A leucine in a loop of the target, bacterial small ribosomal subunit protein uS8, lay among the framework and CDR3 residues of the starting nanobody. All structures and binding changes here were computed, not measured.

Target sequence: MLTDPIADFLTRIRNAQNAGKASTFAPNSRIKIAIAEVLKNNKYISDYKVQDKKIEISFNKENIKLNLKRVSKPGQRIYVNNKNIPKVLSGMGIALLSTSEGIMTGKEAKKKNLGGELLCTVY

Starting binder: QWQLVESGGGLVQAGGSLRLSCTASGRPRSEFMMGWYRQTAGNEREWVAFIGRGRGGRYADSVKGRFTISRDNAKNTVYLQMNSLKPEDTAVYYCARRGESGNIFDEMWYWGQGTPVTVSS

Computed backbone of the complex, before any changes:
């Protein structure tokens, strides 16, 4: 039983990419699909595919180091308003937020004047 | 102990090109993690491009397809080729490096002094 399925997902992605694997799998969920879409759009992964009960994350060979950190946890949720959204490495990386309008980057949320739950950071 | 020296900025007509260079001197700690940022008056610096330990660059949406980041490790130099320049690209361009440690929520980058780029219409 996974107490933090998002943390499990991020760990699978990080470990597989750092090990040079072409892909990795995780149990499917709507939140994981949304996270994967943001990662793909920001070129942290090459693609993702959903098949029934699994989500497959595909890497390109050029991404040999990827830093993923879970921020908000089931035991301690972290929320930010649109003024307190942190920058990751002065904007080089991204923060992912769960907002009333969906999962998006911190930059996108700030443009929309949205706050939310700070899910993770990526660079 | 070490510094970043940017060069290659200047005045250019819209549609033109410039190539910025950033050379690190001294004893850099993380030469594989370098980026370009730019700043207009009254605004925060914004990220433009990044080149990490792997190959290939990452780019802000506003410059994708027009800018290319590359490196020459023998010269300890990172380049930003800027093509199809637009007036909105006018800014002071900064080269930055990330150290090996530190809090990712703080601005931990070492910065050069900047090289101004002006794109006239």
């Amino acid at each position: 039983m996974l107490t933090d399925p998002i943390a499990d997902f991020l760990t699978r992605i990080r470990n597989a990419q750092n090990a040079g694997k072409a892909s990795t799998f995780a149990p499917n969920s709507r939140i994981k699909i949304a996270i994967a879409e943001v990662l793909k759009n920001n070129k942290y992964i090459s693609d993702y595919k959903v098949q029934d009960k699994k989500i497959e994350i595909s890497f390109n060979k050029e991404n040999i180091k990827l830093n993923l950190k879970r921020v908000s946890k089931p035991g301690q949720r972290i929320y930010v308003n649109n003024k307190n959204i942190p920058k990751v490495l002065s904007g080089m990386g991204i923060a992912l937020l769960s907002t009333s309008e969906g999962i998006m980057t911190g930059k996108e949320a700030k443009k929309k004047n949205l706050g939310g739950e700070l899910l993770c950071t990526v660079y | 102990q070490w510094q970043l020296v940017e060069s290659g900025g200047g005045l250019v007509q819209a549609g033109g090109s410039l190539r910025l260079s950033c050379t690190a001197s001294g004893r850099p700690r993380s030469e594989f993690m370098m980026g370009w940022y730019r700043q207009t008056a009254g605004n925060e610096r914004e990220w433009v491009a990044f080149i990490g330990r792997g190959r290939g660059g990452r780019y802000a949406d506003s410059v994708k397809g027009r800018f290319t980041i590359s490196r020459d490790n023998a010269k300890n130099t990172v380049y930003l080729q800027m093509n199809s320049l637009k007036p909105e690209d006018t800014a002071v361009y900064y080269c930055a490096r990330r150290g090996e440690s530190g809090n990712i929520f703080d601005e931990m980058w070492y910065w050069g002094q900047g090289t101004p780029v002006t794109v006239s219409s």

Numbering ran sequentially along each chain, without an antibody scheme. That leucine, target L89, touched binder R98, I104 and W109, and its backbone hydrogen-bonded to binder Y37 and I104. Target M92 rested against binder W47, F50 and W109, while target K87 formed a salt bridge with binder E44. Each mutant was built on the baseline, the best design up to that point.

R58F/I104W replaced a CDR2 arginine hydrogen-bonded to target Y44 and a CDR3 isoleucine lying against target L89, T121 and Y123. When the pair was introduced, the predicted verdict for binding was impairment. The mutant could not be placed with confidence and was dropped. Crowding or a lost hydrogen bond may have contributed, but neither swap could be singled out.

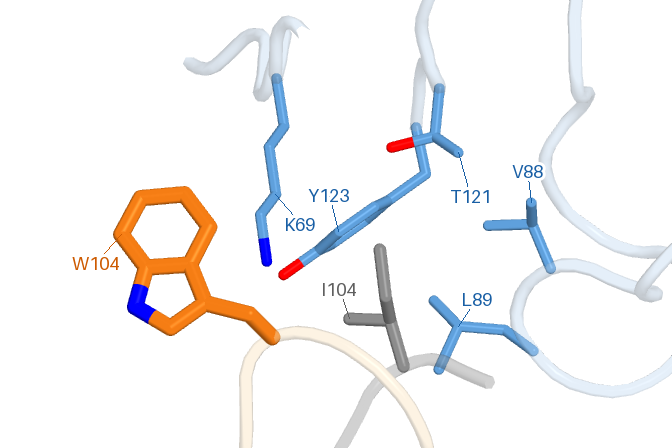
I104W laid onto the baseline pose, with the old side chain gray, the new one orange and target K69, V88, L89, T121 and Y123 blue. The close-ups each come from a single predicted structure, whose polar contacts are dashed; the text follows the consensus of the predictions, so the two can differ.

W109L shrank a CDR3 residue that touched target L89 and M92. The resulting complex was predicted to be tighter, and the mutant became the baseline. L109 found no stable partner, and the packing of binder R58 on target Y44 and binder I104 on target T121 disappeared, so the contacts did not explain the gain.

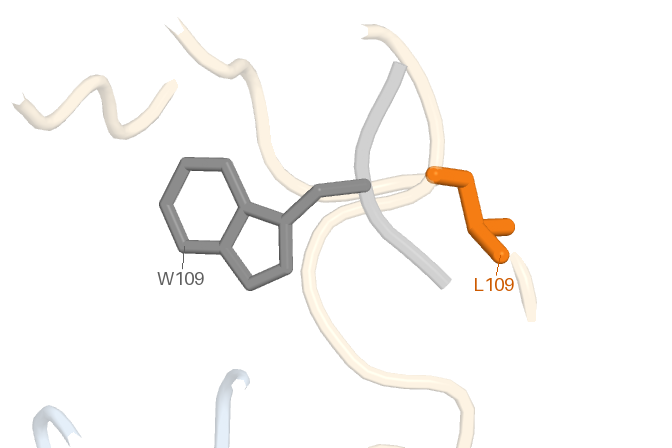
W109L, with the old binder laid onto the new pose and no target residue near enough to draw.

D106E lengthened an acidic CDR3 side chain that had no consistent target contact. Once it was made, the binder was expected to grip about as tightly as before, and the swap was not kept. E106 was equally unengaged, although binder R58 returned to target Y44.

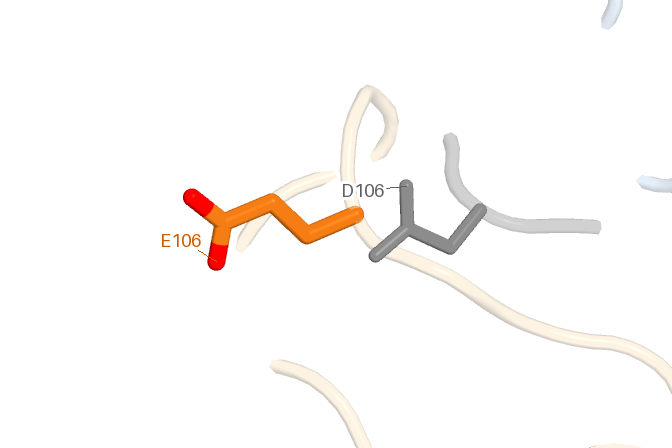
D106E, with the old binder laid onto the new pose and no target residue within drawing range.

I104V/F105Y changed CDR3 neighbours, the first now resting on target Y123 and the second on target P86 and T121. With both swaps, predicted binding held steady, so the baseline stayed. V104 met target V71, and Y105 met target P86 and L118, apparently trading one set of nonpolar contacts for a comparable one.

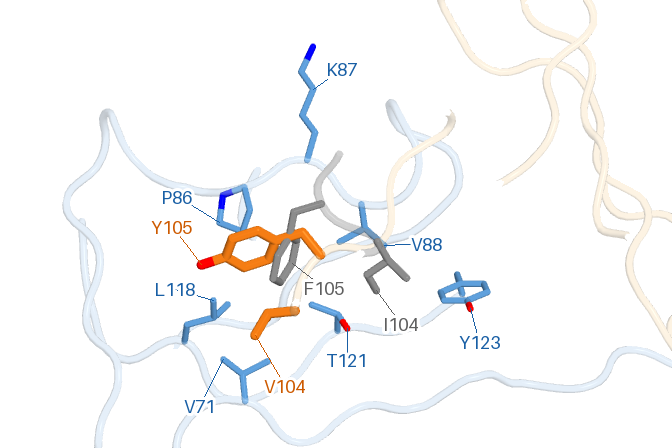
I104V/F105Y among target V71, P86, L118, T121 and Y123.

F50E/G52K put charges into CDR2, where F50 lay against target M92 and G52 grazed target I64. The computed verdict was severe impairment, and the pair was discarded. No reliable binding arrangement emerged. A carboxylate would suit a methionine surface poorly, and lysine might not fit in place of glycine, but the two effects were not separated.

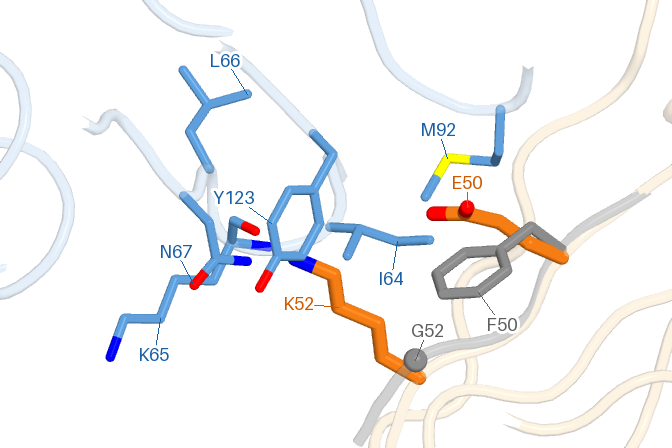
F50E/G52K laid onto the baseline pose near target I64, K65, N67, M92 and Y123.

F105Y, now alone, added a hydroxyl to the ring touching target P86 and T121. The modelled complex was likely no different in strength from the baseline, which stood. Y105 kept target P86 and exchanged T121 for L118, suggesting that the hydroxyl offered little on this nonpolar patch.

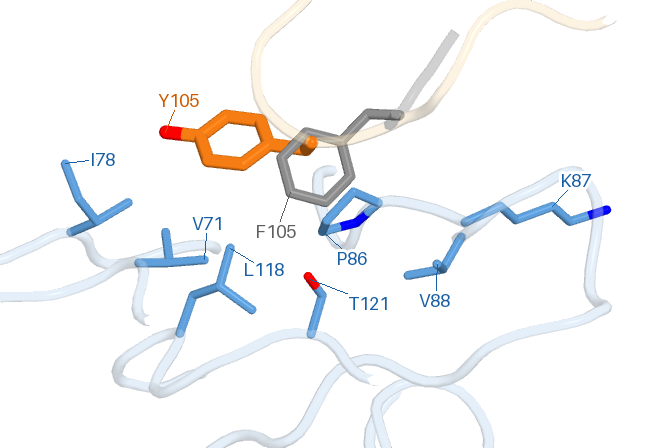
F105Y beside target V71, I78, P86, L118 and T121.

R58A/E107S shortened the CDR2 arginine, then against target I64, and a CDR3 glutamate hydrogen-bonded to target S90. Once both swaps were made, the binder was predicted to hold the target far more loosely, and neither was kept. Its placement was uncertain. Losing those contacts was a plausible cause, with each swap's share unknown.

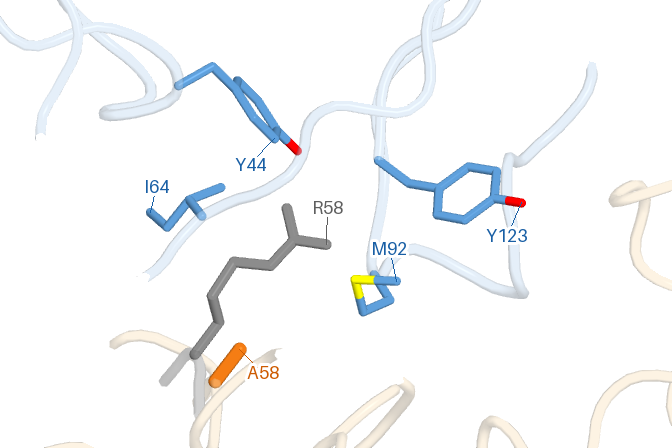
R58A with target Y44, I64, M92 and Y123.

R98V/D106E replaced a CDR3 arginine that touched target L89 and hydrogen-bonded to target Y123, along with the unengaged aspartate. With this pair, predicted binding improved, and both swaps entered the baseline. V98 stayed on target L89, while E106 still lacked a partner. Binder R53 gained a hydrogen bond to target N67, binder I104 shifted from target Y123 to K69, and binder F105 left target T121 and reached I78. Since D106E alone had been neutral, R98V was the likelier cause, perhaps because a compact nonpolar group suited the leucine better than a long charged one.

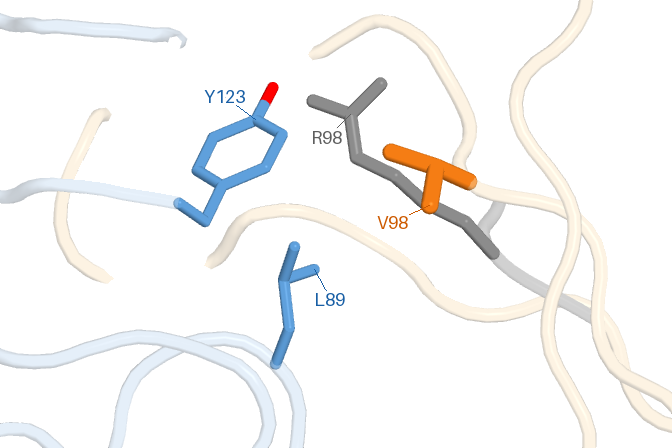
R98V next to target L89 and Y123.

R53L/G54A altered CDR2, where R53 hydrogen-bonded to target N67 and G54 brushed target K65. When the swaps were introduced, the prediction was impaired binding, so they were dropped. L53 made no lasting contact, A54 only skimmed target N63, and CDR3 lost packing on target K69, I78 and L89. Leucine's inability to donate a side-chain hydrogen bond, or the loss of glycine's flexibility, could have been responsible.

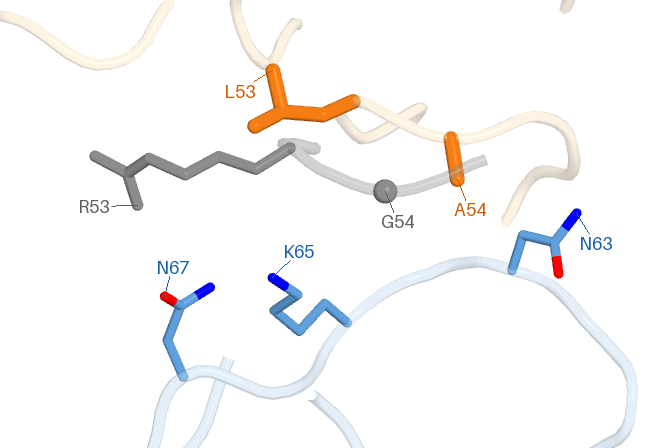
R53L/G54A near target N63, K65 and N67.

F105Y was tried on the newer baseline, where the phenylalanine sat among target V71, I78, P86 and L118. The complex was predicted to be about as tight as before, and F105 stayed. Y105 retained only target I78, a thinning of contacts that the outcome did not reflect.

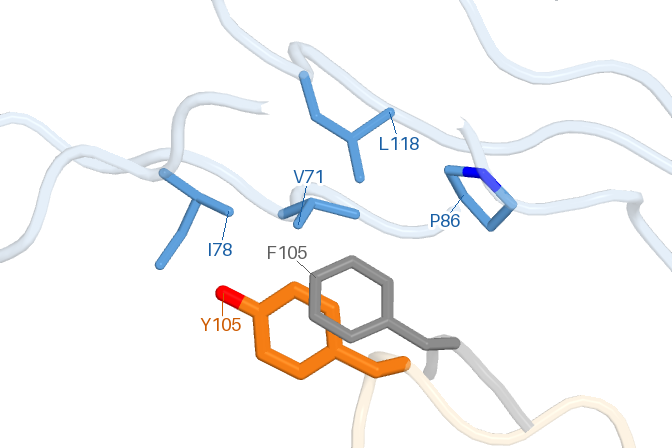
F105Y among target V71, I78, P86 and L118.

R58W put an indole where the CDR2 arginine leaned on target Y44. Once it was made, the expected grip was looser, and arginine was retained. W58 lay against target M92 instead and binder W47 picked up target G91, but binder R53 lost its hydrogen bond to target N67. The bulky ring may have drawn CDR2 away from its polar partners.

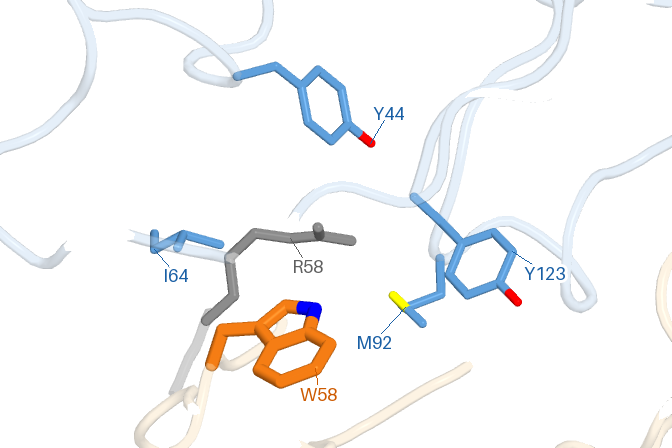
R58W with target Y44, I64, M92 and Y123.

M33Q exchanged a CDR1 methionine resting on target Y123 for an amide of similar length. With this swap, modelled binding improved, and it was carried forward. Q33 hydrogen-bonded to target N67, binder R53 settled against target K65, and binder G56 formed a backbone hydrogen bond with target E62. Pairing glutamine with asparagine probably helped seat neighbouring CDR2 along this polar edge.

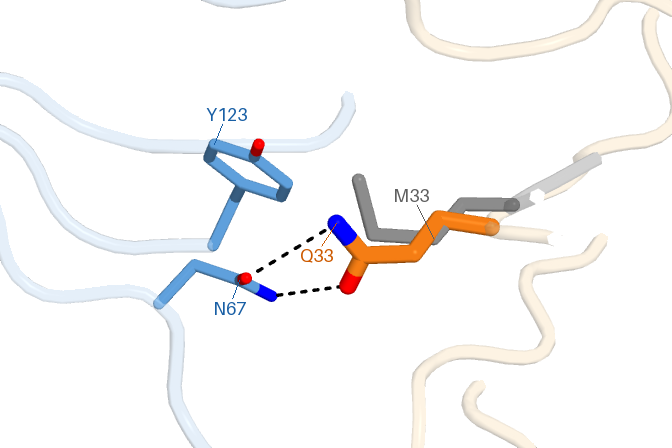
M33Q beside target N67 and Y123.

I104S/E107G trimmed CDR3 at an isoleucine touching target K69 and V71 and a glutamate touching target L89. The complex was computed to be tighter, making this the new baseline. S104 and G107 only grazed target K69 and L89, respectively, but binder E106 now lay against target P86 and hydrogen-bonded to target L89, backbone to backbone. A smaller, more flexible loop may have approached more closely, though neither swap was tested alone.

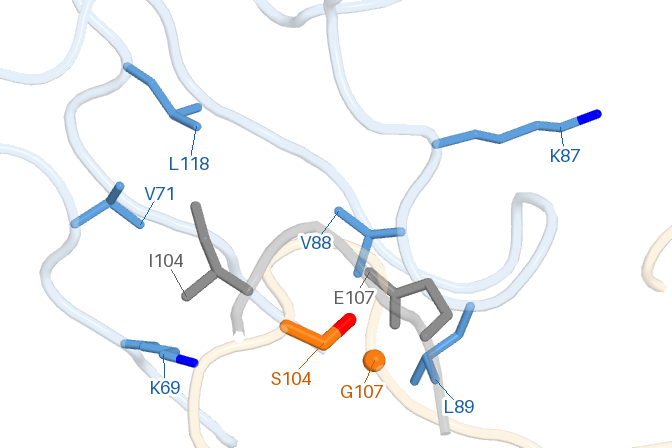
I104S/E107G near target K69, V71, K87, V88 and L89.

F105I removed the aromatic ring that contacted target V71, I78, P86 and L118. Once it was made, the binder was predicted to grip about as firmly as the baseline, which was kept. I105 lost target I78 but held the rest, so a branched aliphatic group seemed sufficient.

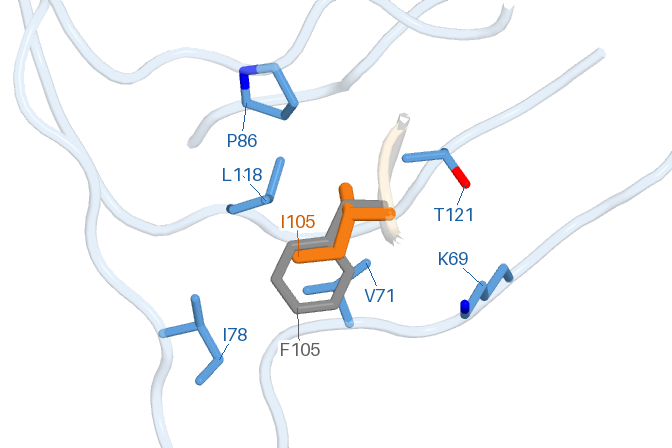
F105I among target V71, I78, P86 and L118.

F105W enlarged the same ring over target V71, I78, P86 and L118. With tryptophan, predicted binding held steady, and the swap was not adopted. W105 exchanged target I78 for K69, consistent with a patch open enough for nonpolar groups of several sizes.

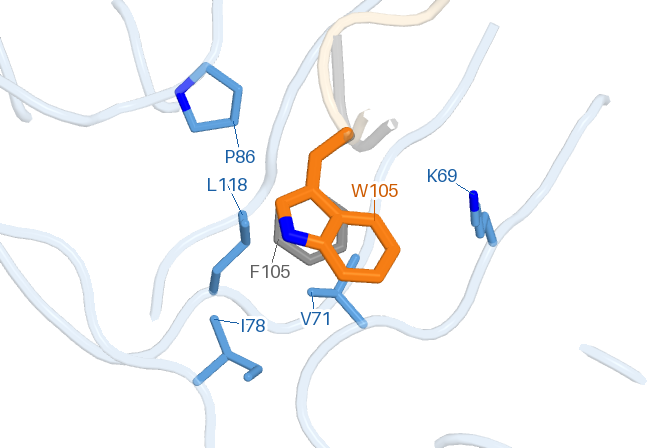
F105W among target K69, V71, I78, P86 and L118.

E106K reversed the charge of a CDR3 residue that touched target P86 and K87 and bonded to the backbone of target L89. The predicted verdict was no change, so glutamate remained. K106 kept target P86 and the backbone bond but left target K87, and binder R53 lost its hydrogen bond to target N67. The main chain at binder position 106 appeared to matter more than its charge.

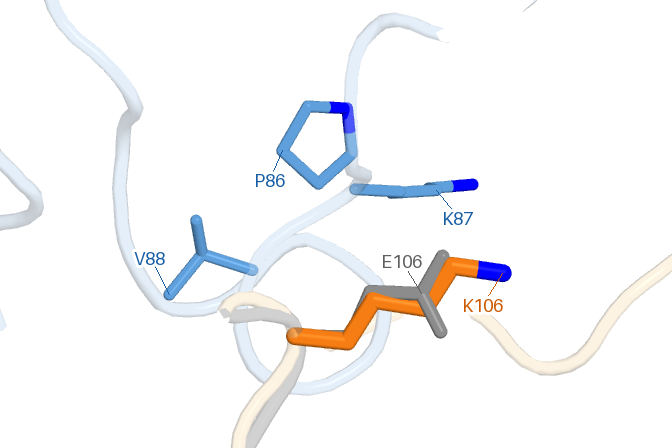
E106K beside target P86, K87 and V88.

The best design overall carried M33Q/R98V/I104S/D106E/E107G/W109L. It was predicted to bind far better than the starting nanobody, with a confidently modelled interface.

Final binder: QWQLVESGGGLVQAGGSLRLSCTASGRPRSEFQMGWYRQTAGNEREWVAFIGRGRGGRYADSVKGRFTISRDNAKNTVYLQMNSLKPEDTAVYYCARVGESGNSFEGMLYWGQGTPVTVSS

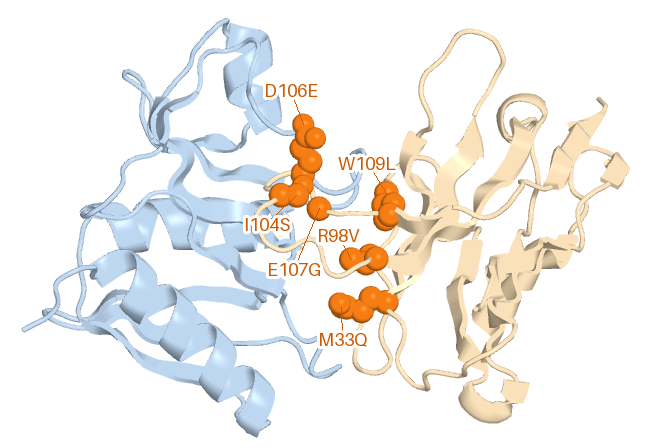
The whole final complex, with the target pale blue, the binder pale orange and side chains that differ from the start as orange spheres.

The predictions favored a binder that met target L89 with compact nonpolar side chains, V98 and L109, and hydrogen-bonded to its backbone through Y37 and the main chain of residue 106. Small residues at binder 104 and 107 were favored as a pair. Binder 105 covered the patch around target V71, I78, P86 and L118, where phenylalanine, tyrosine, isoleucine and tryptophan fared alike. Binder W47 and F50 covered target M92, and binder E44 paired with target K87, although none of these was varied alone.

Along the polar edge, the predictions favored hydrogen-bonding side chains, binder Q33 and R53, facing target N67, with binder R58 left against target Y44. They disfavored tryptophan at binder 58 and the pairs R58F/I104W and R53L/G54A. The largest predicted losses, and so the changes most worth avoiding, came from adding charges with F50E/G52K and shortening side chains with R58A/E107S.